Side-chain replacements in an antibody Fv directed at an HTH cro/C1-type domain

The binder covered a surface of helices and loops on an HTH cro/C1-type domain-containing protein from Candidatus Peregrinibacteria, where acidic side chains lay among hydrophobic ones. All structures and outcomes were computed from models of the interface rather than measured.

Target: MGILVKKVAKNLKELRKQRGITQEEAADLCEMEYKQYQRYESNTLKDMRLSSIEKLAKGFGIEPSDLFAA

Starting Fv: VH: QVQLQESGPGLVKPSETLSLTCTVSGGSENIRGVSWIRQPPGKGLEWIGYIRRSGRAFYNPSLKSRVTISVDTAKNQFSLNLNSVTAADTAVYYCARDYLLKSKDGARSDVLDVWGQGTPVTVSS VL: DIVMTQSPLSLPVTPGEPASMSCRSSQSLLNILGTNQLDWYLQKPGQSPQLLIYLASERFSGVSDRFSGSGSGTNFTLKISRVEAEDVGVYYCMQGIELYRTFGPGTKVDIK

Numbering is sequential along each chain. Binder residues are marked heavy or light, and unmarked residues belong to the target.

1. With heavy R56K in CDR-H2, the binder was predicted to bind better. The arginine had formed a salt bridge with D28 and rested against both D28 and E31. Lysine kept the D28 interactions and left E31, so the gain came with no new contact to explain it. This mutant became the running best.

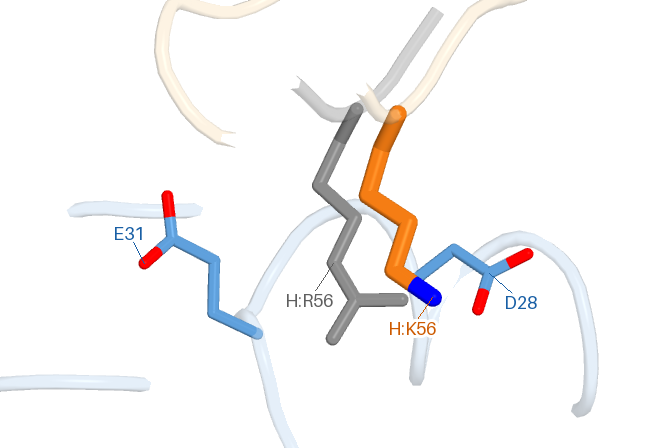
Heavy R56K beside D28 and E31, with the old side chain gray, the new one orange and target residues blue. The close-ups each come from a single predicted structure, whose polar contacts are dashed; a bond that most other predictions lack is treated as absent in the text.

2. The light L99I mutant in CDR-L3 brought neither gain nor loss in predicted binding and was set aside. Isoleucine preserved the backbone-to-backbone hydrogen bond with R19 and the packing on I21, and also reached L29. Possibly offsetting this, light Y100 lost I21 and E25, and heavy R108 lost G61.

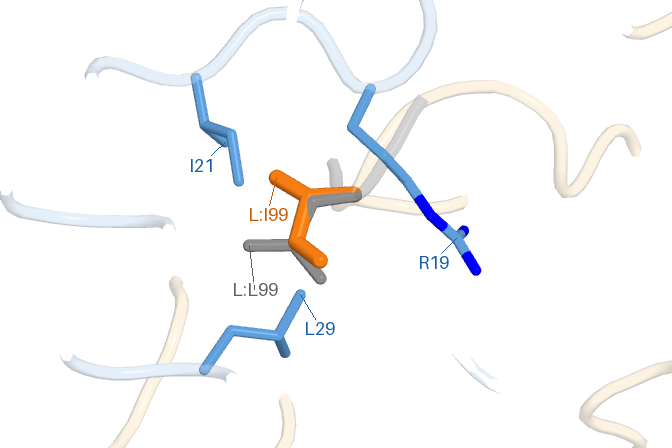
Light L99I with R19, I21 and L29.

3. Heavy F58M with light L33I greatly harmed modelled binding. The heavy phenylalanine had lain against D28 and L29, and the light leucine against I62 and D66. Both replacements stayed hydrophobic but changed shape. No reliable pose emerged, and their effects could not be separated.

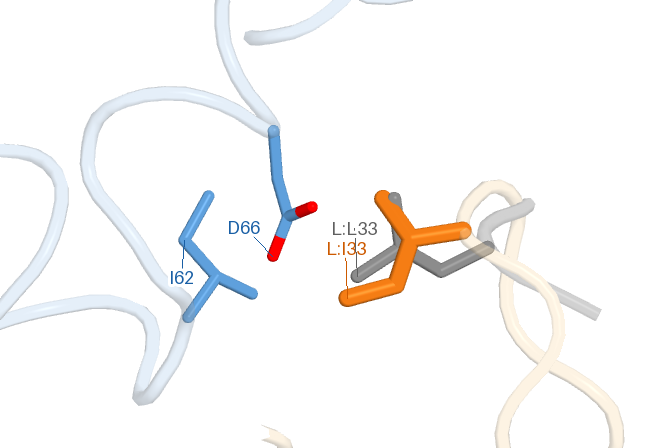
Light L33I with I62 and D66.

4. Introducing heavy F58S and light I97V sharply lowered predicted affinity. Serine removed the ring covering D28 and L29, while valine shortened a side chain that had touched Q18. The model could not place the binder with confidence. Loss of the ring was a plausible cause, though it was not tested alone.

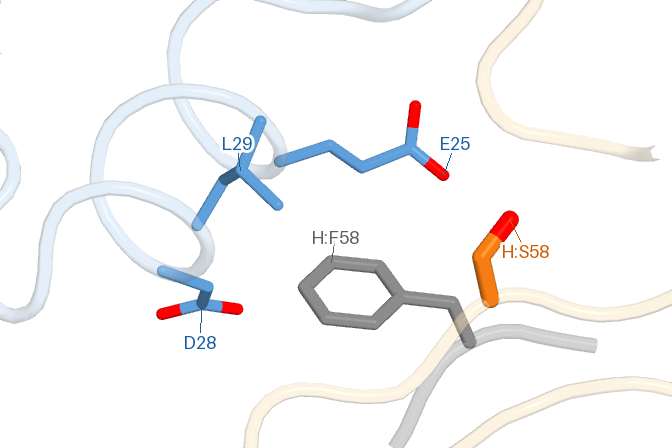
Heavy F58S, laid onto the earlier design's pose, with E25, D28 and L29.

5. Heavy K56R and light L99G made for a far worse binder in the prediction, with no dependable pose. The first restored an arginine that had already paired with D28 in the starting design. Suspicion therefore fell more on the glycine, which removed the side chain covering I21 and may have loosened the backbone bonded to R19.

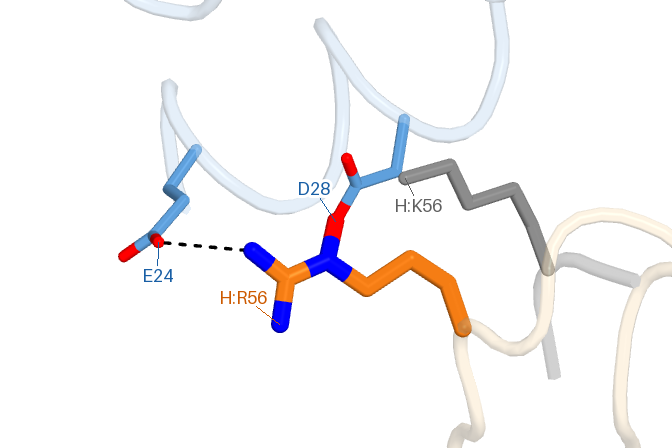
Heavy K56R with E24 and D28.

6. Heavy R108H with light L33R was predicted to preserve the affinity of the running best, which was retained. Histidine exchanged a salt bridge with E63 for hydrogen bonds to E63 and the backbone of G61 and I62. Light R33 gave up packing on I62 and D66 for a salt bridge with D66, while light I32 lost its packing on Q18. The gains and losses may have balanced.

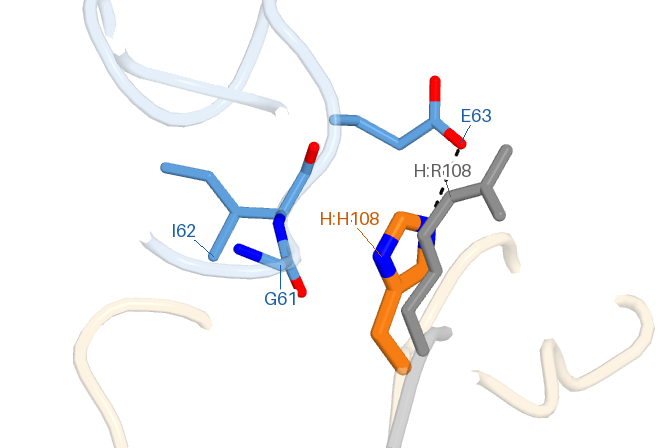
Heavy R108H with G61, I62 and E63.

7. With heavy R32S and light L33Y, the binder was expected to bind far worse. Serine was probably too short to repeat the arginine's hydrogen bond to the K58 backbone, and tyrosine brought a bulky ring toward I62 and D66. Without a trustworthy pose, either replacement could have been responsible.

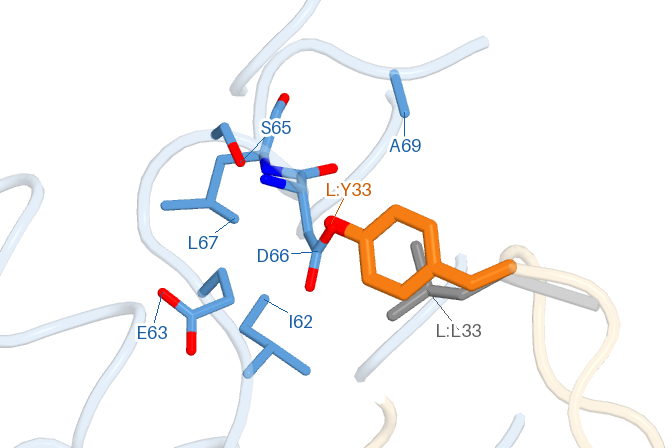
Light L33Y, laid onto the earlier design's pose, with I62, E63, S65, D66, L67 and A69.

8. The light L99K mutant was dropped, as its predicted binding was far weaker and its placement unresolved. This lone replacement put a positive charge where leucine had covered hydrophobic I21, near positively charged R19. The site thus appeared to need a nonpolar side chain.

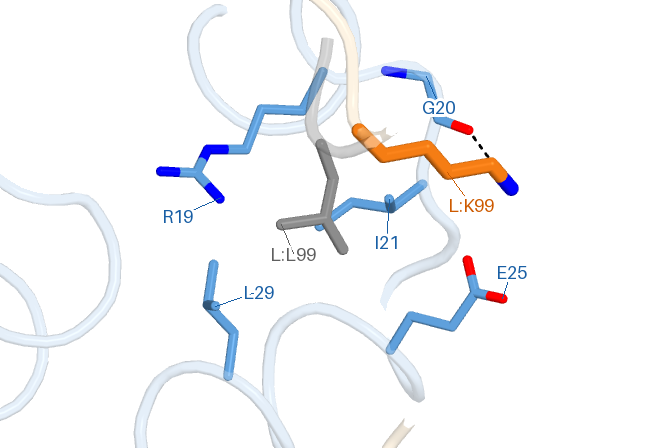
Light L99K with R19, G20, I21, E25 and L29.

9. Light L33H severely hurt computed binding. Histidine still touched D66 but lost the leucine's packing on I62. Arginine had also lost that packing in mutant 6, but had gained a salt bridge, and histidine apparently offered no such compensation.

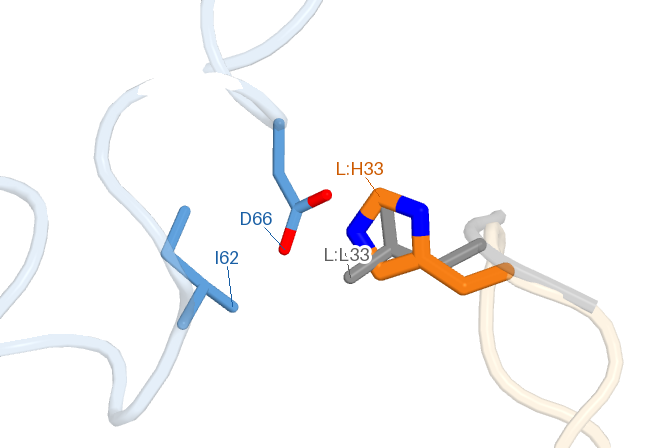
Light L33H with I62 and D66.

10. Introducing heavy R52L and light L99I left predicted affinity about level, and neither was kept. Heavy L52 still rested on L29 but could not hydrogen-bond to its backbone as arginine had, while light I99 again added packing on L29. Elsewhere, light G96 lost its hydrogen bond to R19, heavy R32 gained one to the G59 backbone, and heavy F58 reached E25.

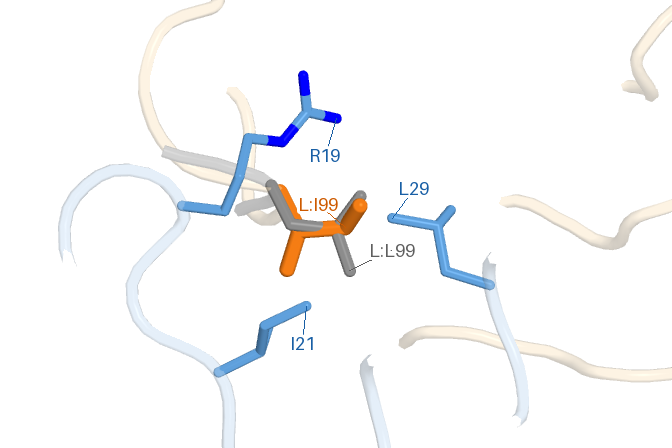
Light L99I with R19, I21 and L29.

11. Light N31Q and light E98Q together made for a better binder in the model and gave the new running best. The light asparagine had only grazed Q18, whereas the longer glutamine packed on L15. Light Q98 lay against R19 as glutamate had, suggesting that no negative charge was needed there. Heavy R108 lost contact with G61. The improvement could not be assigned to either replacement alone.

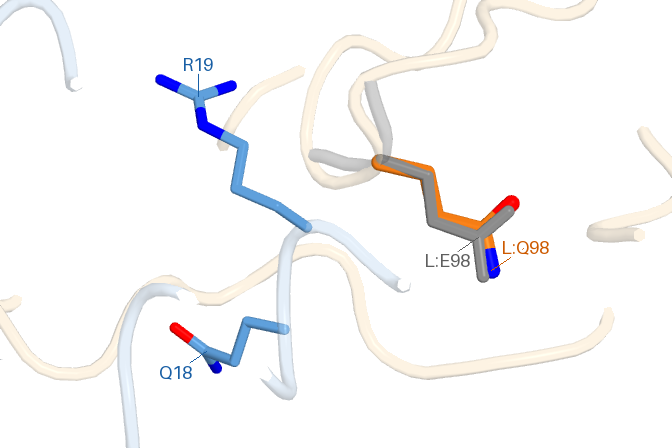
Light E98Q with Q18 and R19.

12. Heavy S54K was predicted to match the affinity of the running best and was not adopted. Serine had touched and hydrogen-bonded to E31, but lysine hardly reached it despite the complementary charge. Heavy K56 also lost its salt bridge with D28, while light I32 gained contact with N11.

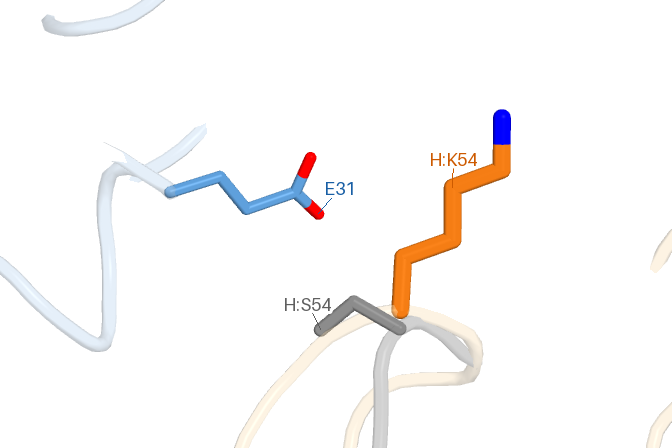
Heavy S54K with E31.

13. With light L99F, the binder was predicted to bind worse. Phenylalanine kept the R19 backbone bond and the I21 contact, and added packing on R19 and L29. Heavy F58 and heavy R108 also gained contacts, with E25 and G61 respectively. These contacts did not explain the decline, although the ring may have fitted less comfortably than an aliphatic side chain.

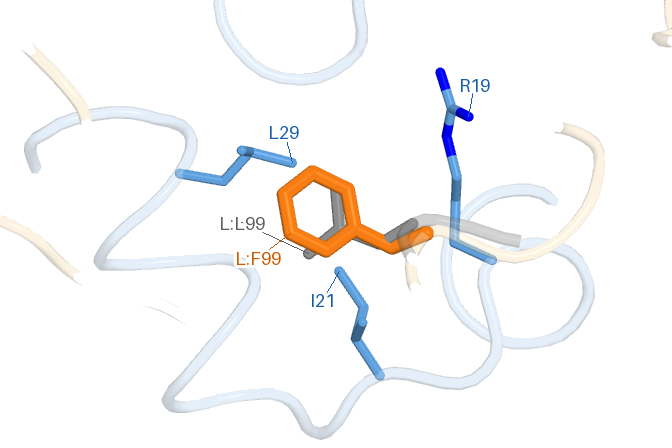
Light L99F with R19, I21 and L29.

14. The mutant combining light G96A and light I97L showed improved predicted binding and became the running best. Alanine retained the glycine's backbone hydrogen bond to R19, and leucine lay against Q18 as isoleucine had. With the partners unchanged, a steadier loop or a closer fit was conceivable, but neither replacement was tested separately.

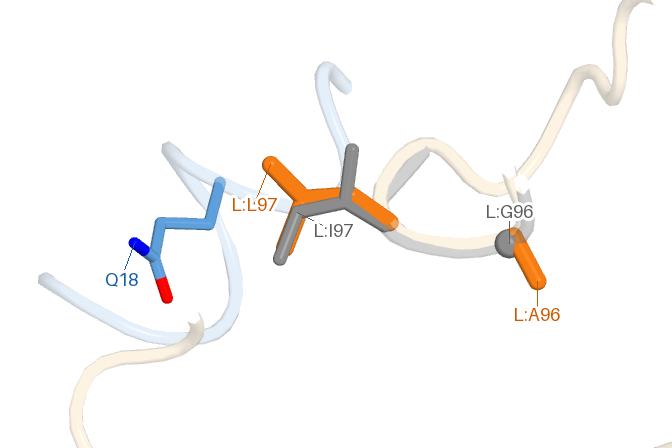
Light G96A and light I97L with Q18.

15. Light L99I with light Y100H made little difference to modelled binding and was not retained. Isoleucine once more reached L29, while histidine kept no lasting hold where tyrosine had packed on I21 and hydrogen-bonded to E25. Heavy R52 and heavy S54 lost their hydrogen bonds to L29 and E31, and heavy F58 left D28. The contacts did not show why so many losses were tolerated.

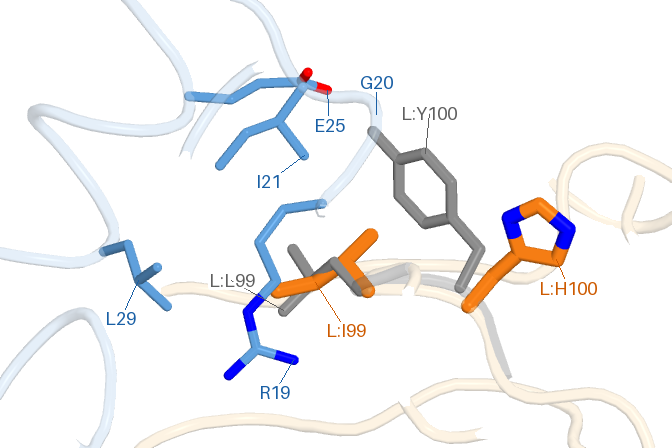
Light L99I and light Y100H with R19, G20, I21, E25 and L29.

The best design overall was mutant 14, carrying heavy R56K and light N31Q, G96A, I97L and E98Q. Its interface was confidently modelled, and its predicted binding was far better than that of the starting design.

Final Fv: VH: QVQLQESGPGLVKPSETLSLTCTVSGGSENIRGVSWIRQPPGKGLEWIGYIRRSGKAFYNPSLKSRVTISVDTAKNQFSLNLNSVTAADTAVYYCARDYLLKSKDGARSDVLDVWGQGTPVTVSS VL: DIVMTQSPLSLPVTPGEPASMSCRSSQSLLQILGTNQLDWYLQKPGQSPQLLIYLASERFSGVSDRFSGSGSGTNFTLKISRVEAEDVGVYYCMQALQLYRTFGPGTKVDIK

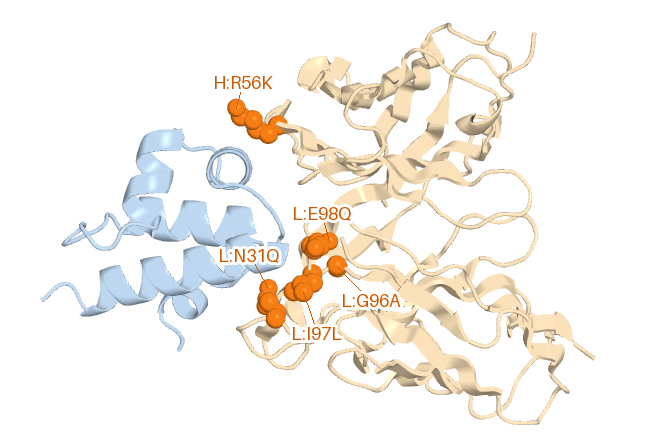
The final complex, with the target pale blue, the binder pale orange and side chains differing from the start as orange spheres.

Taken together, the predictions favored a light chain that hydrogen-bonded to Q18 and R19 through its backbone and covered the hydrophobic residues nearby. Light 99 called for leucine or isoleucine over I21, and light 33 for leucine against I62 and D66, although arginine was tolerated there alongside heavy H108. Glutamines at light 31 and 98 were favored as a pair, as were light A96 and L97.

On the heavy chain, the predictions preferred lysine to arginine at 56, opposite D28, and the best design kept heavy K102 and R108 paired with E63. Heavy F58 over L29 and heavy R32 at the K58 backbone seemed worth preserving, though both were replaced only in double mutants. The clearest things to avoid were lysine or phenylalanine at light 99 and histidine at light 33, with glycine at light 99 also suspect.